# Fitting a nanobody to a DJ-1/PfpI protein

How does a binder grip helices that offer mostly alanine, leucine and proline, with a few polar and charged groups among them? Nonpolar side chains cannot form hydrogen bonds, and charges are costly to bury without a partner. That is the problem posed by this site on a DJ-1/PfpI domain-containing protein from Streptomyces.

Target, possibly one domain of the protein: MAPHRVAILVLPRVLPIDLGIPTQIFNTRPNTPYELTVCGGAGGSVMTSTGFTVGDTAGLPALAQADTIIVPGYWEYQRPPAPEVAAALKLAFSRGARIASICTGAFALAAAGLLDGRTVTTHWASADELETLYPGSGWTAVSSTSTTIRC

Starting nanobody: QVQLVESGGGLVQAGGSLRLSCAASGRTDSIHIMGWFRQAPGKERDIVAAIWWKYGGPYYADSVKGRFTISRDNAKNTVYLQMNSLKPEDTAVYYCNAIIYDEEEGRAYDSWGQGTQVTVSS

The two are predicted to dock like this:
Amino acid sequence: MAPHRVAILVLPRVLPIDLGIPTQIFNTRPNTPYELTVCGGAGGSVMTSTGFTVGDTAGLPALAQADTIIVPGYWEYQRPPAPEVAAALKLAFSRGARIASICTGAFALAAAGLLDGRTVTTHWASADELETLYPGSGWTAVSSTSTTIRC
Amino acid sequence: QVQLVESGGGLVQAGGSLRLSCAASGRTDSIHIMGWFRQAPGKERDIVAAIWWKYGGPYYADSVKGRFTISRDNAKNTVYLQMNSLKPEDTAVYYCNAIIYDEEEGRAYDSWGQGTQVTVSS
């Protein structure tokens, strides 16, 4: 039986706790149902919000292969993610991957066009920013293929 | 704004081959990914293959790996789907897809073709 592929998309200044929880839940080990990959967009190193780095991250092909993509909260959410990252999230959604966000990770889903006309939950201080940056995101019930987790 | 036009569909016997083409026009500099989806009667639209515009690396659904090949011609803004060893289960309307990025809005969008019928007789 092929494992369920989980990709964690770490964006600039990712919040360590929002990264830590899903990596612990989906921990890759022998005979688990999961195969976990940490992706940093173009790959390489990503600085966390607390000053350490996540090294050796996978590039965009890992997002294309994932069954589930989780986008942890990140501090640089006011800037759109790289165009290639947003496109990769859009493709994954269109092919039926489950896409979830934690806290401000919802801003990356908005940039991928995944939240239009859907109810979203994000850090309460950021809700007005999300509507300002991506009008029409709405706070109505969401589709079964995208999920946002509050901080 | 991107327009997509598919061609190359038709009727073929099982074991046969077809080559689909999708020509893009309009703001083609905004394209980041192109691909193919298909929809069989009574089923939802499923991905078949996709290719990154800048990186060239392909994605294939498991059901078509080893039988289908996606490729691109950047000079013609065209992607191709070579479909070999066709099975009746491959019968569907095939849709070209482009994922475009609007830099002013900071947002990705889908663009879709009108579809081309592929029918594989047993």
């Amino acid at each position: 039986m092929a494992p369920h592929r989980v990709a964690i998309l770490v964006l600039p200044r990712v919040l360590p706790i929002d990264l830590g929880i899903p990596t612990q839940i989906f921990n890759t080990r022998p005979n688990t149902p999961y195969e976990l990959t940490v992706c940093g967009g173009a790959g390489g190193s990503v600085m966390t919000s607390t000053g350490f780095t996540v090294g050796d991250t996978a590039g965009l092909p890992a997002l294309a292969q994932a069954d589930t993509i989780i986008v942890p909260g990140y501090w640089e959410y006011q800037r759109p993610p790289a165009p290639e990252v947003a496109a990769a999230l859009k493709l994954a959604f269109s092919r039926g991957a489950r896409i979830a966000s934690i806290c401000t990770g919802a801003f990356a889903l908005a940039a991928a066009g995944l939240l239009d006309g859907r109810t979203v939950t994000t850090h309460w201080a950021s809700a007005d920013e999300l509507e300002t940056l991506y009008p029409g995101s709405g706070w109505t019930a969401v589709s079964s293929t995208s999920t946002t987790i509050r901080c | 704004q991107v327009q997509l036009v598919e061609s190359g569909g038709g009727l073929v016997q099982a074991g046969g081959s077809l080559r689909l083409s999708c020509a893009a026009s309009g703001r083609t500099d905004s394209i980041h990914i192109m691909g193919w989806f298909r929809q069989a009667p009574g089923k939802e639209r499923d991905i078949v293959a996709a290719i990154w515009w800048k990186y060239g690396g392909p994605y294939y659904a498991d059901s078509v790996k080893g039988r289908f090949t996606i490729s691109r011609d950047n000079a013609k803004n065209t992607v191709y789907l070579q479909m070999n060893s066709l099975k009746p289960e491959d019968t569907a309307v095939y849709y070209c897809n482009a994922i475009i990025y609007d830099e002013e809005e900071g947002r990705a969008y889908d663009s879709w073709g009108q579809g081309t019928q592929v029918t594989v007789s047993s």

All structures and binding effects here are predicted, not measured. Numbering runs sequentially along each chain, without an antibody scheme. Every mutation is in the binder, and each trial modifies the running best and is compared with it.

## Trial 1: Y to M at position 59, I to W at position 99, A to M at position 108, D to Q at position 110

Problem: Y59 touches target A64, Q65 and R95, and I99 covers target A87, K90 and L91. A108 makes a backbone hydrogen bond with target A111, and D110 a salt bridge with target K90. What does replacing them do?

Solution: The variant is a much poorer predicted binder. Both bonds vanish, and W99 retains only target K90. Added bulk may displace the binder's CDR3 loop.

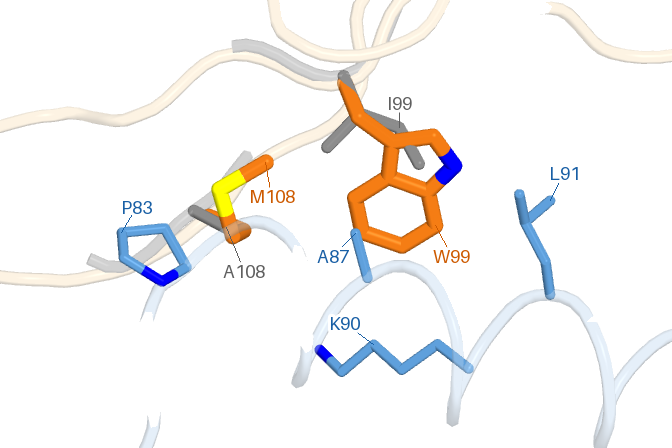
A to M at position 108 and I to W at position 99, with old side chains (gray) overlaid on the new pose (orange) near target P83, A87, K90 and L91 (blue). Dashes in these pictures mark polar contacts in a single prediction; only those that persist from model to model count as bonds in the text.

## Trial 2: G to Y at position 57

Problem: G57, in CDR2, makes no stable contact. What happens with a ring here?

Solution: The design is a better predicted binder and becomes the running best. Y57 rests on target P61, and binder Y55 reaches target L60. Aromatic rings pack well against proline, which probably helps.

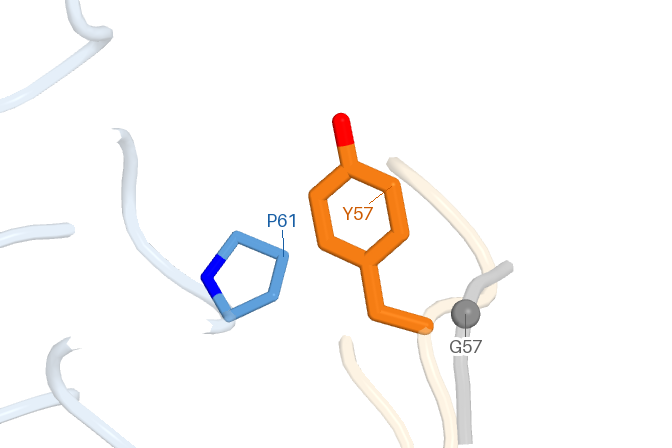
G to Y at position 57, beside target P61.

## Trial 3: Y to R at position 101

Problem: Y101 lies against target P83 and A86. How does arginine compare?

Solution: Expect a much weaker binder. R101 keeps those contacts and hydrogen-bonds to the backbone of target P81, so contacts alone do not explain the drop. Partly burying a charge may be the cost.

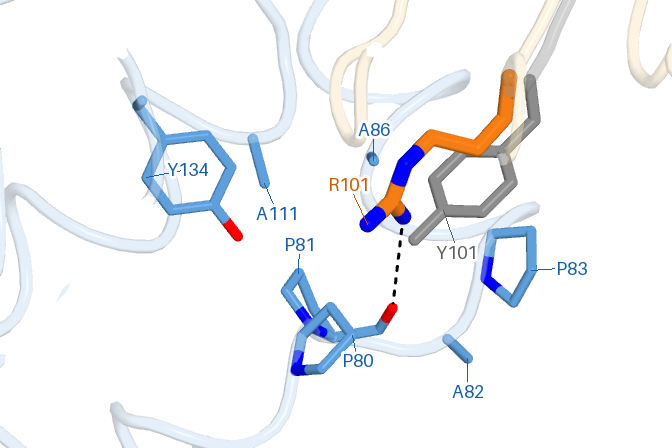
Y to R at position 101, near target P81, P83 and A86.

## Trial 4: Y to L at position 55, Y to M at position 57, A to L at position 108

Problem: Y55 touches target L60, Y57 target P61, and A108 target A86, K90 and A112. Do these aliphatic replacements suit the site?

Solution: They make a far poorer predicted binder. M57 and L108 add contacts, but L55 only grazes target L60, and binder Y101 loses target A86. Lost rings or crowding at position 108 could be responsible.

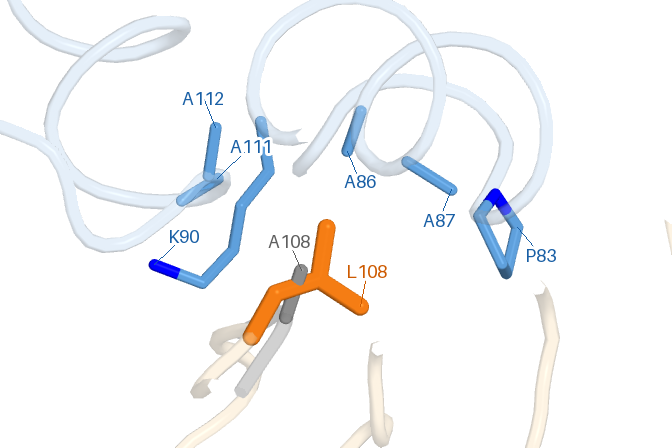
A to L at position 108, near target A86, A87, K90 and A112.

## Trial 5: Y to F at position 55, Y to R at position 59, I to L at position 99, Y to T at position 101

Problem: Y55 meets target L60, Y59 target Q65 and R95, I99 the target helix around L91, and Y101 target P83 and A86. How does this combination fare?

Solution: It is expected to be a much weaker binder, and no reliable binding arrangement emerges. Repulsion between binder R59 and target R95 is one possible contributor.

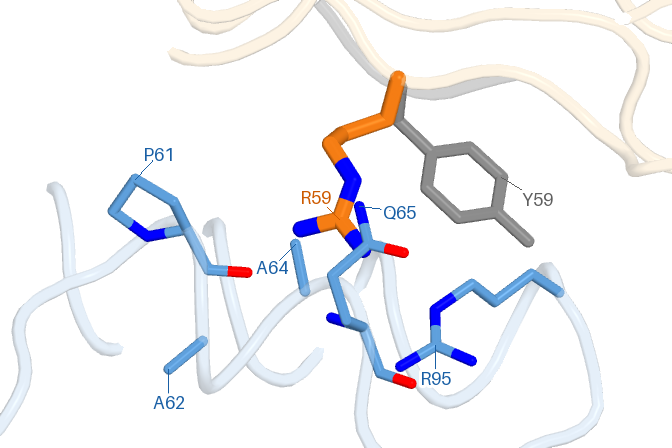
Y to R at position 59, overlaid on the earlier pose near target Q65 and R95.

## Trial 6: G to H at position 106

Problem: G106 just brushes target P80 and A111. Does a side chain matter here?

Solution: Predicted binding is essentially unchanged, and the running best stays. H106 leans on target P80, a contact that seemingly adds little alone.

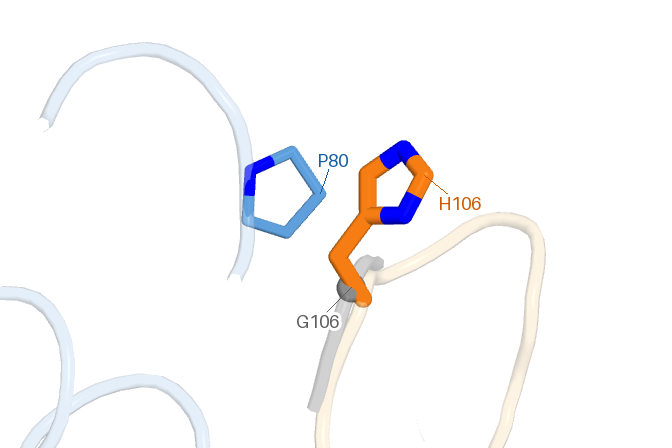
G to H at position 106, beside target P80.

## Trial 7: I to E at position 33, W to F at position 52, Y to R at position 101, A to V at position 108

Problem: I33 covers target A87 and L91, W52 meets target L60 and A88, and Y101 and A108 share target A86. What follows from changing them together?

Solution: The result is a far poorer predicted binder that cannot be placed with confidence. R101 is already unfavorable alone, and E33 probably puts another charge against nonpolar surface.

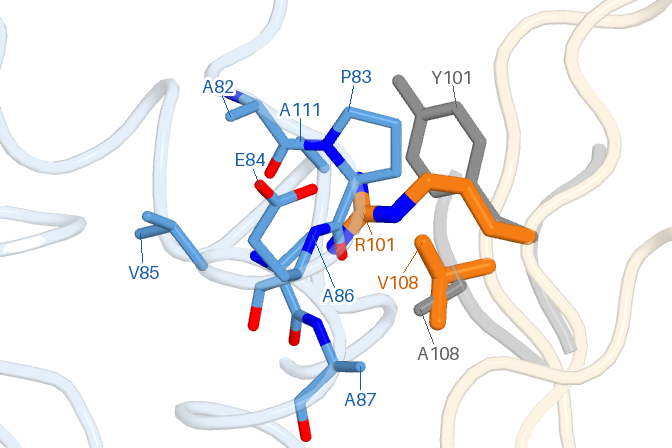
A to V at position 108 and Y to R at position 101, overlaid on the earlier pose near target P83, A86 and A111.

## Trial 8: Y to K at position 57, Y to A at position 101, D to R at position 110

Problem: Y57 and Y101 rest on target P61 and P83 respectively, while D110 pairs with target K90. How does the site respond?

Solution: A much weaker binder is expected, with no dependable pose. Both rings are gone, and R110 would likely repel target K90.

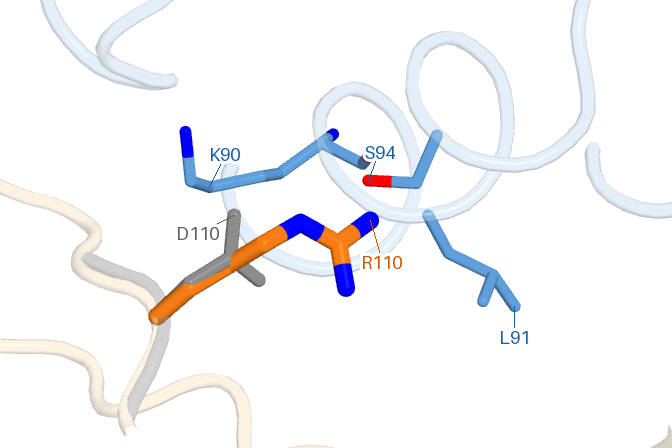
D to R at position 110, overlaid on the earlier pose near target K90, L91 and S94.

## Trial 9: W to Y at position 52, I to G at position 100, Y to W at position 101, G to H at position 106

Problem: W52 touches target L60 and A88, and Y101 target P83 and A86. I100 has no lasting contact, and G106 skims target P80 and A111. What does redistributing bulk do?

Solution: It gives a better predicted binder, and all these mutations carry forward. W101 adds target P80 and A111, Y52 adds target A64, H106 meets target P80, and binder Y57 hydrogen-bonds to target Q65. Tryptophan's broader ring plausibly suits the prolines, though its effect is not isolated.

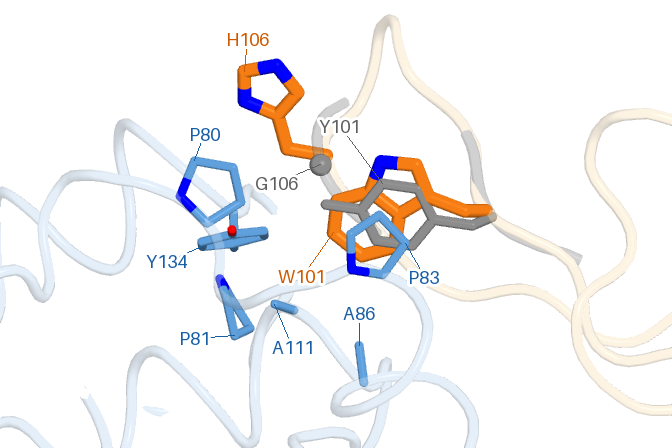
Y to W at position 101 and G to H at position 106, near target P80, P83, A86 and A111.

## Trial 10: I to L at position 33, R to V at position 107, A to M at position 108, Y to W at position 109

Problem: I33 contacts target A87 and L91, R107 target G113, and A108 target A86, K90 and A112. Y109 grazes target K90. How does a greasier CDR3 fare?

Solution: This is a much poorer predicted binder. L33 and M108 preserve the old contacts, but binder Y52 loses target A64, and Y57 its hydrogen bond to target Q65. Extra bulk may tilt the binder.

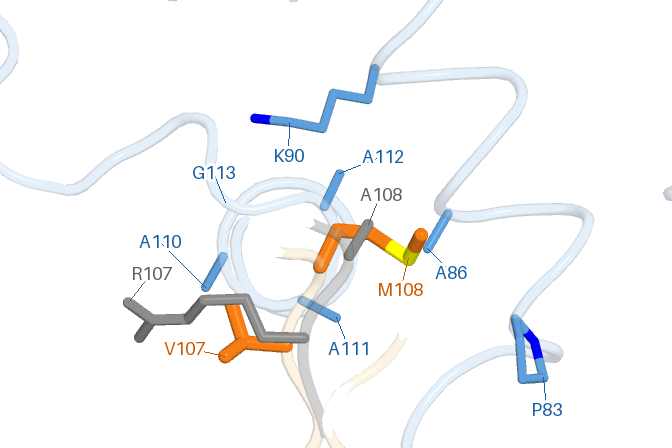
A to M at position 108 and R to V at position 107, near target A86, K90, A111 and G113.

## Trial 11: Y to K at position 59, I to L at position 99, E to R at position 105, D to E at position 110

Problem: Y59 touches target A64 and R95, I99 spans target A87, K90 and L91, and D110 pairs with target K90. E105 has no stable partner. What do these swaps bring?

Solution: The variant is expected to be a far weaker binder. K59 loses target R95, and L99 loses target A87. E110 hydrogen-bonds to target S94 but gives up the salt bridge. Even conservative swaps may spoil the fit.

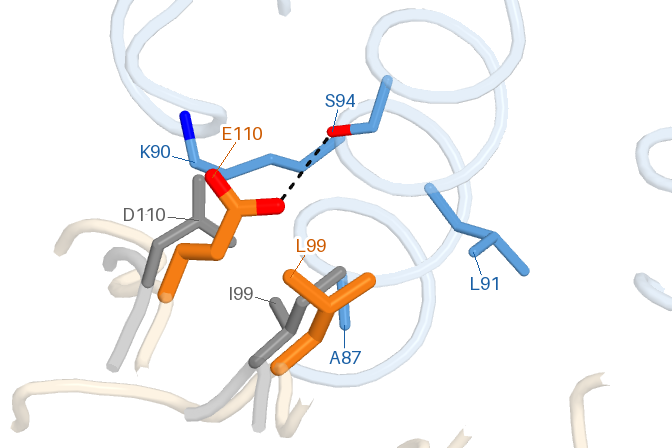
I to L at position 99 and D to E at position 110, near target A87, K90, L91 and S94.

## Trial 12: Y to L at position 52, W to F at position 53, Y to D at position 55

Problem: Y52 lies against target L60, A64 and A88, while W53 and Y55 make no lasting contact. What happens when they shrink?

Solution: A stronger binder is expected, and it becomes the running best. L52 keeps target L60 and A64, F53 stays free, and D55 grazes target L60 and P61. Unchanged binder K54 now touches target L60 and forms a salt bridge with target E84, perhaps because the slimmer loop settles differently.

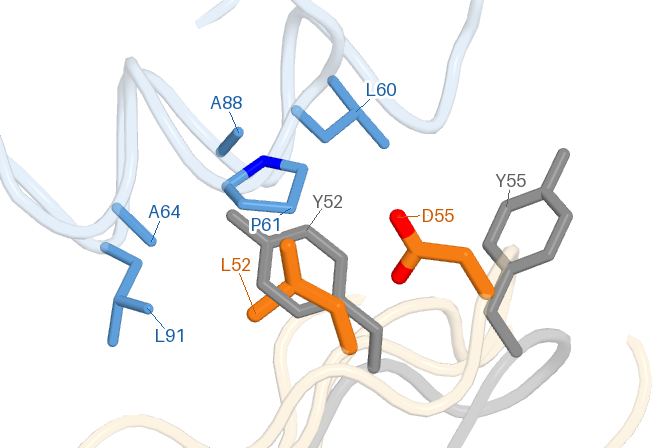
Y to L at position 52 and Y to D at position 55, near target L60, P61, A64 and A88.

## Trial 13: A to R at position 108

Problem: A108 sits among target A86, K90 and A112, its backbone bonded to target A111. Does arginine suit this spot?

Solution: It makes a much poorer predicted binder, with no trustworthy pose. The space is probably too tight, and target K90 may repel the charge.

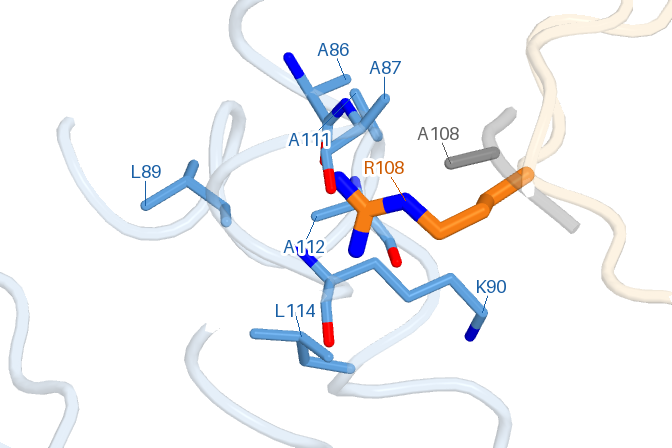
A to R at position 108, overlaid on the earlier pose near target A86, K90 and A112.

## Trial 14: H to R at position 32, A to R at position 50, Y to E at position 59, A to K at position 108

Problem: H32 touches target P83 and E84, A50 target L91, Y59 target A64 and R95, and A108 target A86, K90 and A112. What do charges here do?

Solution: Expect a far weaker binder, whose placement is uncertain. Crowding at both former alanines may outweigh any new charge pairing.

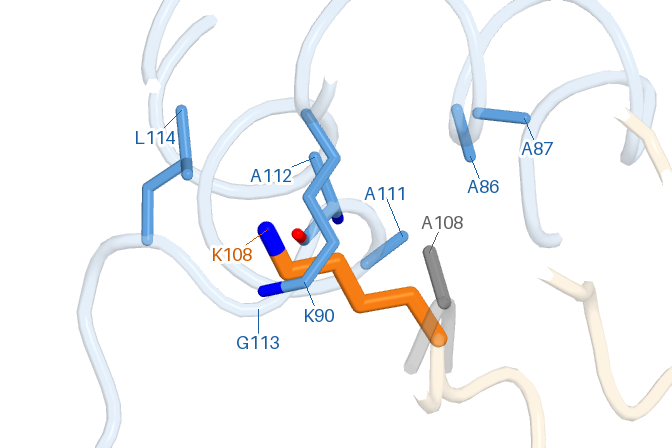
A to K at position 108, overlaid on the earlier pose near target A86, K90 and A112.

## Trial 15: L to G at position 52, Y to I at position 59, I to L at position 99, R to Q at position 107

Problem: L52 meets target L60 and A64, Y59 target A64 and R95, I99 target A87, K90 and L91, and R107 target G113. How do the replacements compare?

Solution: They yield a much poorer predicted binder. Q107 hydrogen-bonds to the backbone of target A110, but G52 loses contact, I59 touches only target Q65, and L99 misses target A87. Thinner nonpolar packing is a likely cause.

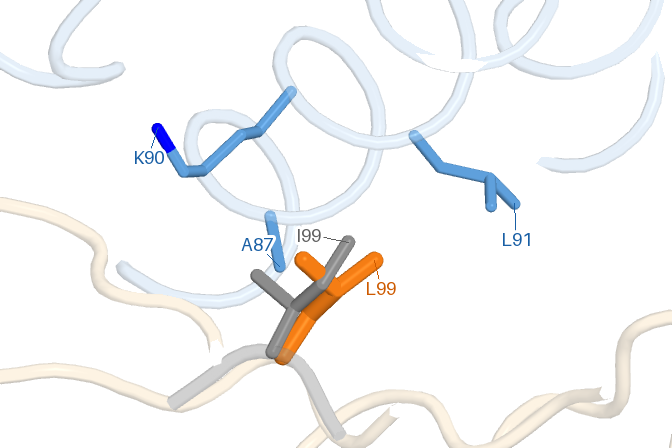
I to L at position 99, near target A87, K90 and L91.

## Trial 16: D to T at position 55, Y to N at position 57, A to K at position 108

Problem: D55 skims target L60 and P61, Y57 covers target P61, A64 and Q65, and A108 adjoins target K90. What is the combined effect?

Solution: The design is expected to be a much weaker binder and has no convincing pose. Lysine probably shares arginine's difficulty at position 108, and losing the ring may compound it.

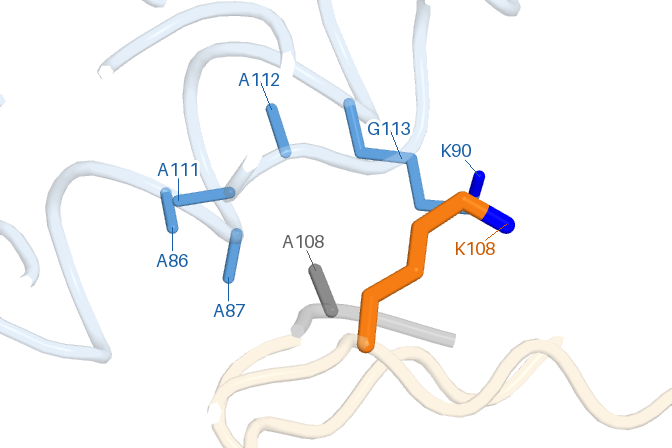
A to K at position 108, overlaid on the earlier pose near target K90, A111 and A112.

## Trial 17: Y to N at position 57, W to I at position 101, A to I at position 108

Problem: Y57 hydrogen-bonds to target Q65, W101 spans target P80, P83, A86 and A111, and A108 bonds to the backbone of target A111. Where do these mutations lead?

Solution: They produce a far poorer predicted binder. N57 retains only target P61, I101 only target P83, and I108 loses the backbone bond. Lost ring surface and crowding probably both contribute.

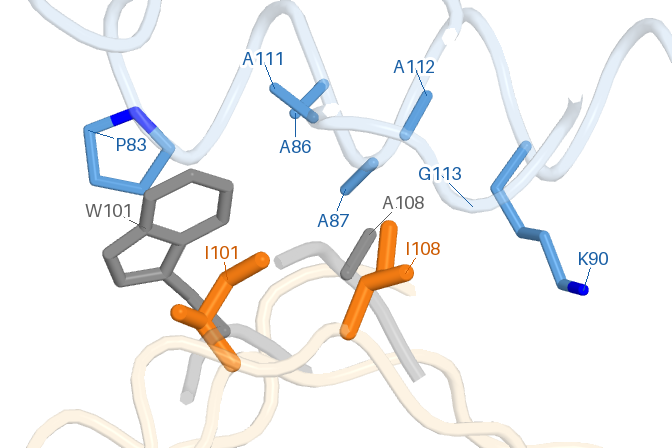
A to I at position 108 and W to I at position 101, near target P83, A86, K90 and A111.

## What this target wants

The overall best comes from trial 12 and includes the mutations of trials 2 and 9. It is a far better predicted binder than the start, with a confidently modelled interface.

Final nanobody: QVQLVESGGGLVQAGGSLRLSCAASGRTDSIHIMGWFRQAPGKERDIVAAILFKDGYPYYADSVKGRFTISRDNAKNTVYLQMNSLKPEDTAVYYCNAIGWDEEEHRAYDSWGQGTQVTVSS

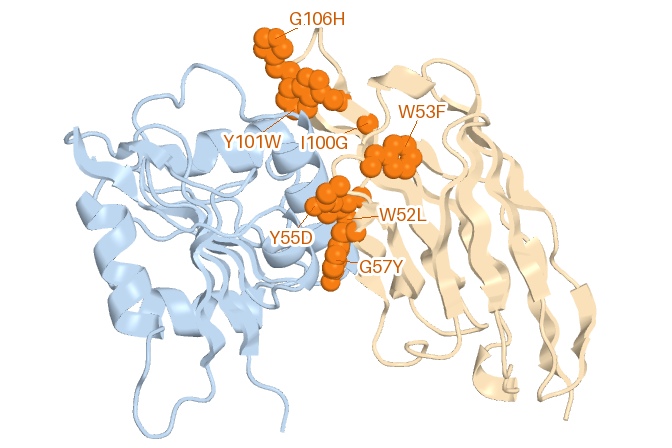
The final complex, with the target pale blue, the binder pale orange and side chains that differ from the start as orange spheres.

The predictions favor aromatic rings against the target's prolines: binder Y57 on P61, and binder W101 across P80 and P83. Between them, they favor retaining the nonpolar binder residues I33, A50 and I99 around target L91, with binder L52 on target L60 and Y59 against target R95. Binder K54 and D110 complement target E84 and K90, although D110 ends with packing and no salt bridge. Much of this evidence comes from grouped mutations, so individual roles remain inferences.

The predictions also favor a small residue at binder position 108, its backbone bonded to target A111. Every larger residue tried there belongs to a much poorer predicted binder, though only arginine is tested alone. They argue against bulk at that position, arginine at 101, and stripping the rings from 57, 59 and 101.